Designing a nanobody against Marpi_0078

How does a binder cover greasy side chains when charged ones lie right beside them? That is the problem at this site on UPF0102 protein Marpi_0078, from Petrotogaceae. Its nonpolar groups benefit from burial, while its acids and bases are costly to strip of water unless they find partners.

Target sequence: MNNKGKIYEDIAVKFLKKKGFKILKRNFTTRIGEIDIIAKDGNTLVFVEVKGGKDYYGNPAYRVNISKINKIIRVANIYINKFKPNFEETRIDVIGINDKFEISYFPDQRLI

Starting nanobody: QVQLVESGGGMVQPGGSLRLSCAASGFTLSDSRTSWVRRAPGKGPEWVSDIRRDGNRKYYADSVKGRFTISRDNAKNTLYLQMNSLKPEDTALYYCVKRGRYIFDGDDSWGQGTQVTVSS

A model of the two together, with the target as the first chain:
Amino acid sequence: MNNKGKIYEDIAVKFLKKKGFKILKRNFTTRIGEIDIIAKDGNTLVFVEVKGGKDYYGNPAYRVNISKINKIIRVANIYINKFKPNFEETRIDVIGINDKFEISYFPDQRLI
Amino acid sequence: QVQLVESGGGMVQPGGSLRLSCAASGFTLSDSRTSWVRRAPGKGPEWVSDIRRDGNRKYYADSVKGRFTISRDNAKNTLYLQMNSLKPEDTALYYCVKRGRYIFDGDDSWGQGTQVTVSS
Repeated sequence: MNNKGKIYEDIAVKFLKKKGFKILKRNFTTRIGEIDIIAKDGNTLVFVEVKGGKDYYGNPAYRVNISKINKIIRVANIYINKFKPNFEETRIDVIGINDKFEISYFPDQRLI
Repeated sequence: QVQLVESGGGMVQPGGSLRLSCAASGFTLSDSRTSWVRRAPGKGPEWVSDIRRDGNRKYYADSVKGRFTISRDNAKNTLYLQMNSLKPEDTALYYCVKRGRYIFDGDDSWGQGTQVTVSS
């Protein structure tokens, strides 16, 4: 990971910690993909995608494309099978960070 | 047993309005994210609108923004979709969907749908 991506990820982690999330794993990487942040929000296991810099515009109706959601789901299943964490729910969240380091938070992304 | 029963569909002329209802039982609407999804003839499902657990965060597809309003009555455990300025392309079977606790697609519950037909 380059230094610019790490900066955005550090900002996202601070934001999540301020919201009371526990960070479980960063940069969980498999042969089929990766998840930027894995966290717990109470009994919810949260898989977080961080979009920073020129890859992001602050669209309040933002929805992650179907291909990325499917990849996150597959990698999330690998994480769950490997670490067997406790949870009652799962969720995919997106954190967008623009060039001014301003955060947009898009919780609970779904395929349709 | 989770059940979702849609009603309020019908025939209406272009420019008209309809209000769809979804009576939920077997769960509390405010504990789940719920959505409206529509299926036009010969097409796959198209997401229309979401309302989150808090009832304040509401999202709309670009094709319906400014015309449709999602809302919820927690006391009646009922979800609504107010549809204004209806167009022929809004013709579809409209479903109420309870989103499951997991990110997997098999965890959602769907109603039977209510038909909306917009024509001259």

Every structure and outcome here is computed, and none comes from a binding experiment. Numbering runs sequentially along each chain and follows no antibody scheme. Each trial mutates the incumbent, the best nanobody so far, and is compared with it. Residues belong to the binder unless marked as the target's.

Trial 1. Q: What do S32→A and T34→M in CDR1 do alongside R52→S in CDR2? A: Predicted affinity rises, and all three are kept. R52 only grazes target P107 and D108, and none of the replacements makes a lasting contact. Elsewhere, R57 gains packing against target Y105, and Y102 gains packing and a hydrogen bond with target E88. The benefit may be indirect, and no single mutation can claim it.

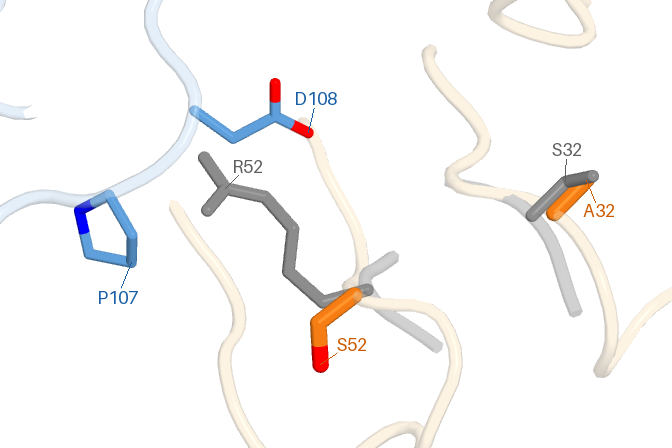
R52→S and S32→A are shown with target P107 and D108, with old side chains gray, new ones orange and target residues blue. Throughout, dashed lines are the polar contacts of just the one model drawn; some don't hold up in repeat predictions, and the text doesn't count them.

Trial 2. Q: How does F104→W in CDR3 fare? A: Predicted binding is improved, making this the incumbent. Phenylalanine lies against target I73, N77, I80 and T90, whereas tryptophan meets target I80, F87 and T90. The broader ring plausibly suits this largely nonpolar patch. The pose also shifts: R53 gains a salt bridge to target E88, and D50 loses one to target R63.

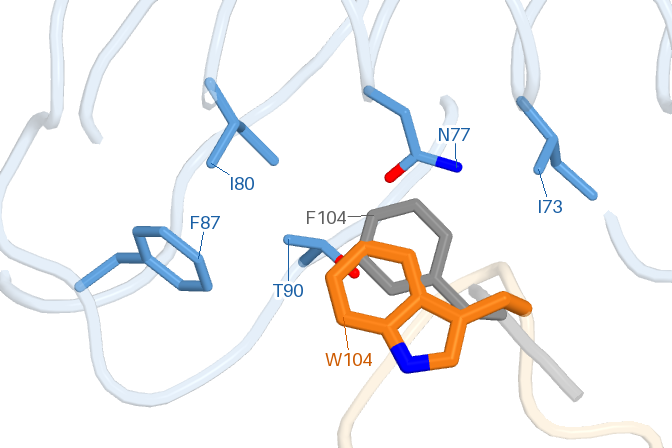
F104→W is shown with target I73, N77, I80, F87 and T90.

Trial 3. Q: What about R53→S in CDR2 with R99→S and Y102→I in CDR3? A: Predicted affinity falls sharply, so the incumbent stays. In it, R53 pairs with target E88 and E89, R99 rests on target R110, and Y102 lies against target F87 and E89. The variant cannot be placed reliably, so its contacts are unknown and the three effects remain entangled.

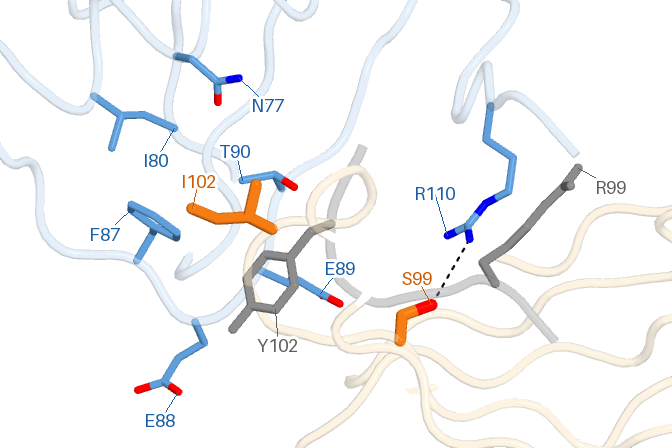
Y102→I and R99→S appear with target residues including F87, E89 and R110.

Trial 4. Q: What does Y102→G do alone? A: It is strongly disfavored by the calculation and is dropped. No dependable pose emerges. Glycine removes the ring that covers target F87 and E89 and makes the backbone more flexible, either of which could unsettle CDR3.

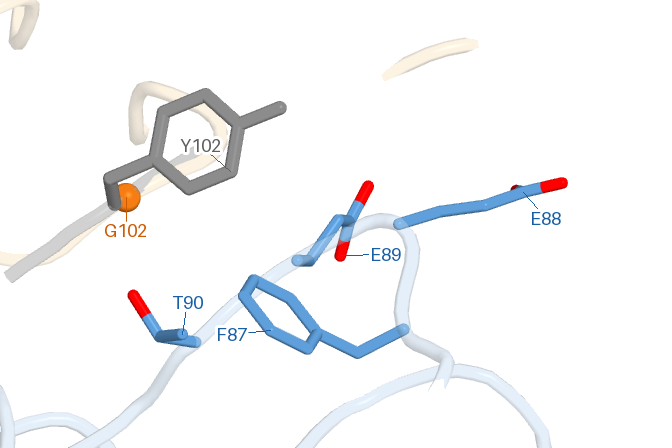
Y102→G is shown with target F87, E88, E89 and T90.

Trial 5. Q: What follows from R33→N in CDR1? A: Predicted binding is essentially unchanged, and R33 stays. Arginine forms salt bridges with target E89 and D108 and a hydrogen bond to the target T90 backbone, but sits near the positive target R110. Asparagine just hydrogen-bonds to target E89. Less repulsion, plus new contacts between Y102 and target E88, may offset the losses.

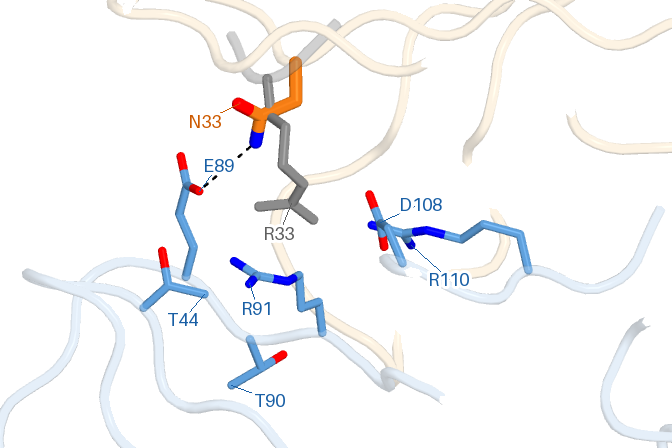
R33→N appears with target E89, T90, R91, D108 and R110.

Trial 6. Q: How do R57→W in CDR2 and R101→N in CDR3 fare together? A: Predicted binding is weaker, and neither is kept. Position 57 trades a salt bridge with target D41 and a hydrogen bond to the target K19 backbone for packing on target Y105 and P107. N101 preserves the contact with target E89 and the backbone bond to target T90. Lost charge pairing is a plausible cause, especially as R53 also lets go of target E88.

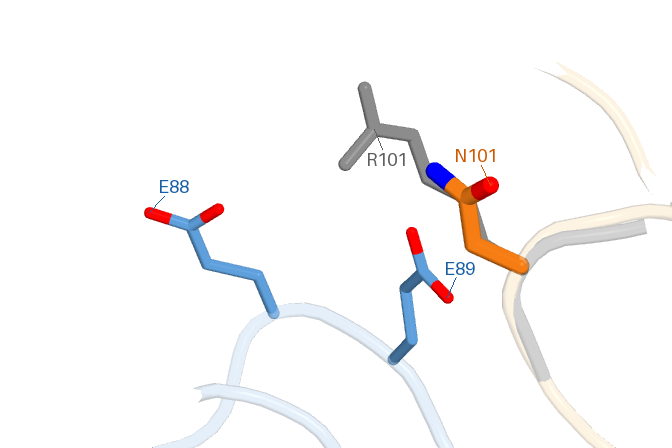
R101→N is shown with target E88 and E89.

Trial 7. Q: What happens with I103→P in CDR3? A: Predicted affinity falls steeply, and the mutation is discarded. Isoleucine nestles among target F47, I73, T90, R91 and I92, while its backbone hydrogen-bonds to target T90. Proline has less reach and no amide hydrogen, so it may spoil both interactions, though there is no trustworthy pose to check.

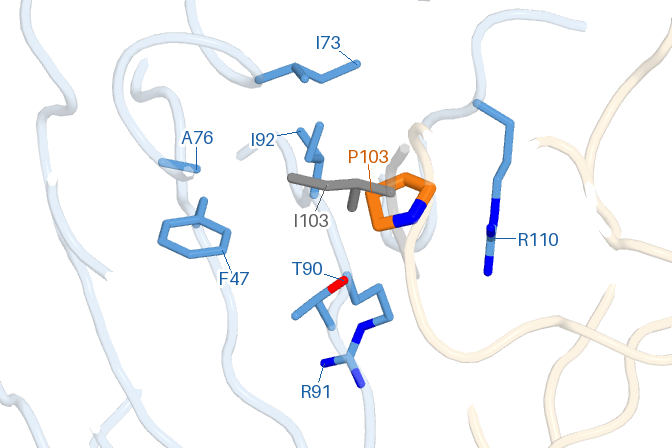
I103→P appears with target residues including F47, I73, T90 and I92.

Trial 8. Q: What comes of R33→L, R57→F and R99→T, one in each CDR? A: The variant is expected to be a much weaker binder, and the incumbent stands. Its position on the target is uncertain. The neutral replacements cannot reproduce the salt bridges from R33 to target E89 and D108 or from R57 to target D41, which may contribute.

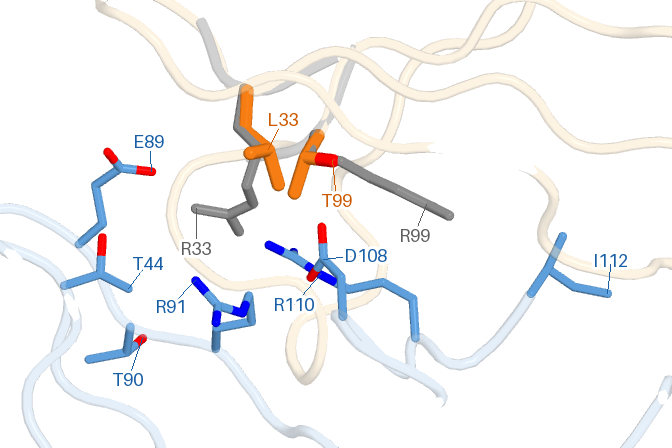
R33→L and R99→T are laid onto the earlier design's pose, with target residues including E89, D108 and R110.

Trial 9. Q: And Y102→G combined with W104→F? A: Predicted binding is greatly reduced, so both are dropped. The incumbent's two rings each touch target F87, while the variant finds no convincing pose. Restoring the original phenylalanine evidently does not make up for the glycine, which is already damaging alone in trial 4.

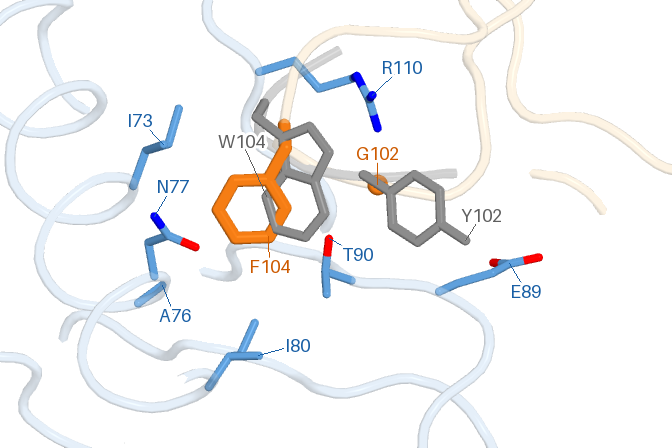
W104→F and Y102→G appear with target residues including I73, I80, E89 and T90.

Trial 10. Q: What do K58→I in CDR2 and R99→P in CDR3 bring? A: Predicted affinity rises substantially, and both enter the incumbent. Position 58 has no persistent target contact before or after. Position 99 switches from an arginine against target R110 to a proline against target L111, while V97 gains contact with target L111 and framework P45 with target I112. Exchanging neighboring positive charges for nonpolar packing is a reasonable explanation, although neither mutation is tested alone.

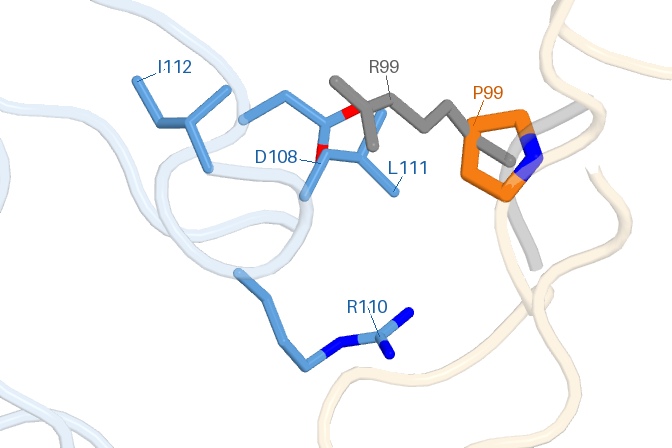
R99→P is shown with target D108, R110, L111 and I112.

Trial 11. Q: What is the effect of P99→Y with G106→W in CDR3? A: The pair is disfavored by the calculation and set aside. W106 reaches target I73 and L111, where glycine only brushes target R110. However, position 99 leaves target L111 for target D108 and R110, and V97 loses its contact with target L111 too. The added bulk apparently fails to compensate.

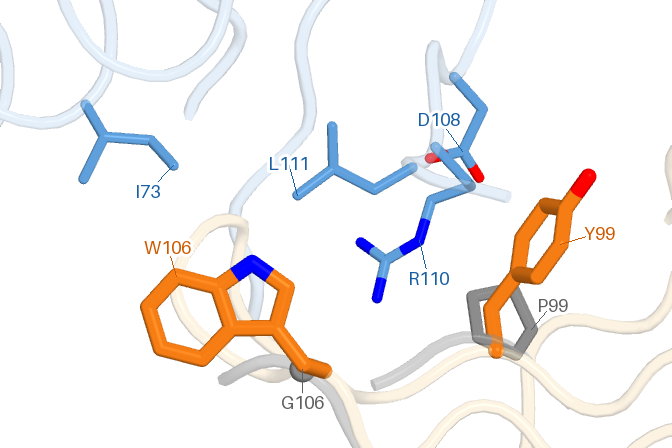
P99→Y and G106→W appear with target I73, D108, R110 and L111.

Trial 12. Q: How does P99→L fare by itself? A: Predicted binding is reduced, and proline stays. Like tyrosine, leucine settles against target D108 and R110, and both it and V97 miss target L111. Being nonpolar seems insufficient here; proline's compact, rigid ring may be what arranges the loop.

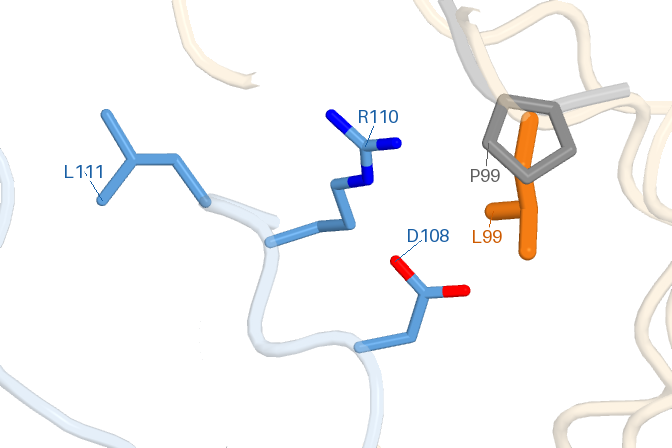
P99→L is shown with target D108, R110 and L111.

Trial 13. Q: What about G100→E, R101→N and I103→L, all in CDR3? A: Predicted binding is far weaker, and none is retained. In the incumbent, G100 skims target R110, R101 pairs its backbone with target T90, and I103 sits among target F47, I73 and I92. Constraining the glycine position or altering the isoleucine's branching could disturb this fit, but without a reliable pose the cause stays open.

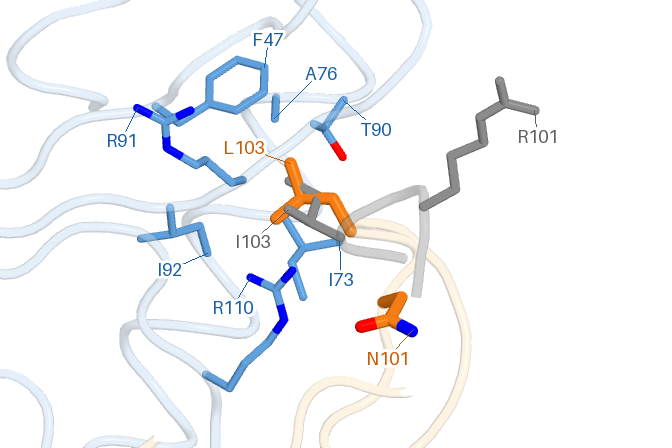
I103→L and R101→N appear with target residues including F47, I73, T90 and I92.

Trial 14. Q: What results from R53→Y, R57→N and Y102→K? A: Predicted affinity falls a long way, leaving the incumbent in place. Position 53 gives up salt bridges with target E88 and E89 for contact with target N43, and N57 scarcely reaches target D41. K102 still touches target F87 but loses target E89. A new salt bridge from R101 to target E89 appears too little to cover these losses.

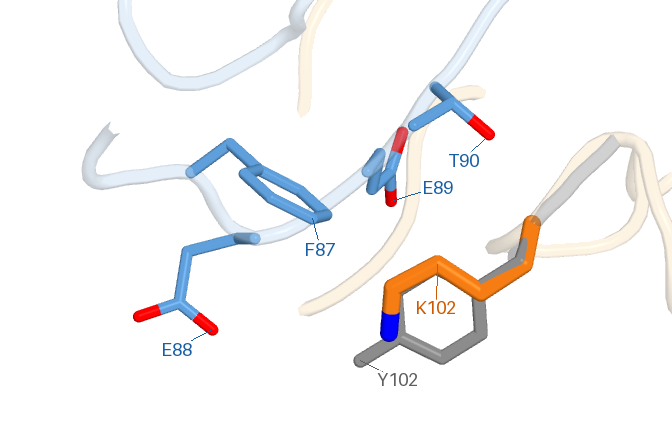
Y102→K is shown with target F87, E88, E89 and T90.

Trial 15. Q: What does Y59→H in CDR2 change? A: Predicted binding is stronger, and histidine is carried forward. Both rings touch target K19 and hydrogen-bond to target D41, but histidine packs against target F21 and D41 in place of target Y105. The smaller polar ring may fit this corner better. Elsewhere, V37, R57 and W104 gain contacts, while R53 loses its salt bridge to target E89.

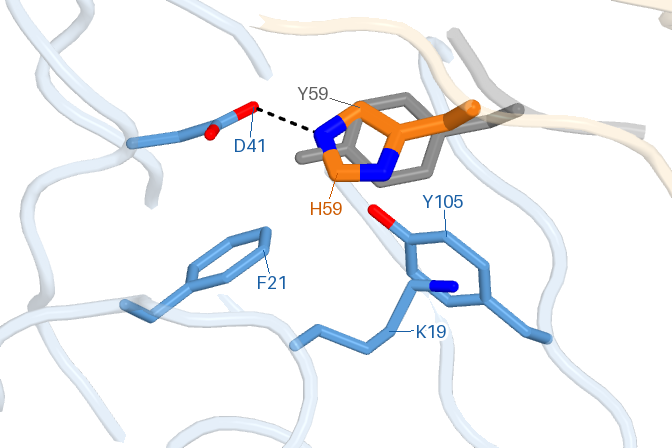
Y59→H appears with target K19, F21, D41 and Y105.

Trial 16. Q: What does R33→N do in the present incumbent? A: Predicted binding is sharply reduced, so arginine stays. Its salt bridges to target E89 and D108 give way to a glancing contact with target E89. V97 and P99 also lose target L111, and W104 loses target N77. The contrast with trial 5 suggests that the interface has come to depend on R33.

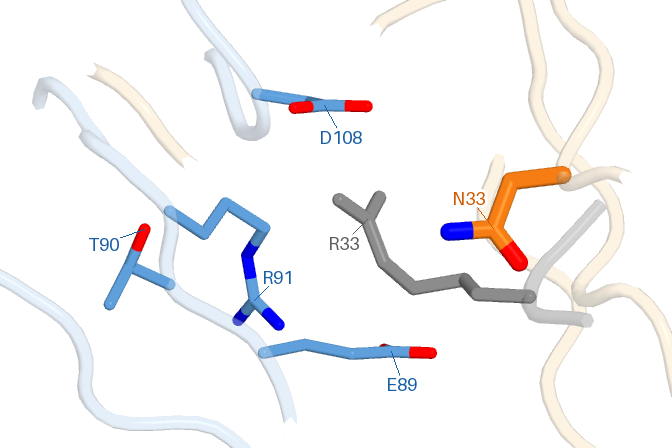
R33→N is shown with target E89, T90, R91 and D108.

Trial 17. Q: How does T28→P in CDR1 fare? A: Predicted affinity holds about level, and the mutation is not adopted. Neither residue makes a sustained contact with the target, which fits the outcome.

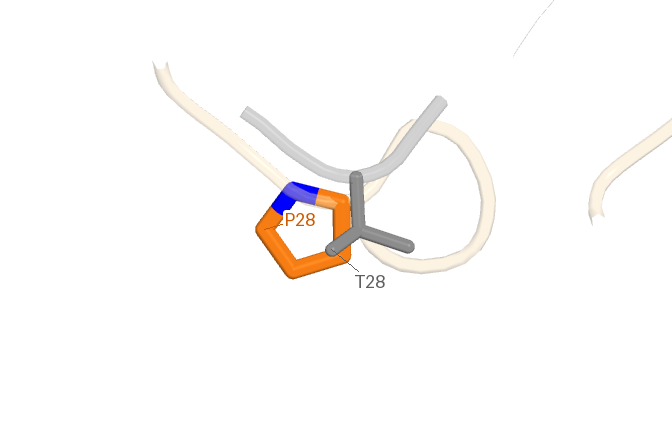
T28→P is shown with no target residue near enough to draw.

The best design overall comes from trial 15 and is expected to be a much stronger binder than the starting nanobody, with a confidently modelled interface. It carries S32→A, T34→M, R52→S, K58→I, Y59→H, R99→P and F104→W.

Final nanobody: QVQLVESGGGMVQPGGSLRLSCAASGFTLSDARMSWVRRAPGKGPEWVSDISRDGNRIHYADSVKGRFTISRDNAKNTLYLQMNSLKPEDTALYYCVKPGRYIWDGDDSWGQGTQVTVSS

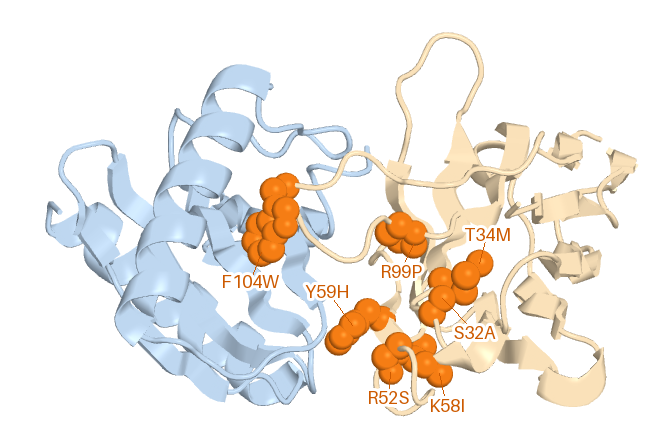
The final complex has the target in pale blue, the binder in pale orange, and side chains that differ from the start as orange spheres.

What does this target want from a binder? The predictions favor a CDR3 that hydrogen-bonds through its backbone to target T90 and surrounds that link with well-fitted side chains. That means isoleucine at 103 against target F47, I73 and I92, tyrosine at 102 over target F87 and E89, and tryptophan at 104 beside target I80. Proline is preferred at 99, where it joins V97 on target L111, while framework residues cover target I112.

Around this core, the calculations favor partners for the target's acids: R33 for target E89 and D108, R53 for target E88, and R57 and H59 for target D41. The evidence for R53 and R57 comes only from combined mutations. The predictions argue against glycine at 102, proline at 103, leucine and probably other bulky residues at 99, and removing several interface arginines at once. As R33→N shows, a mutation predicted to be harmless in one design needs checking again in the next.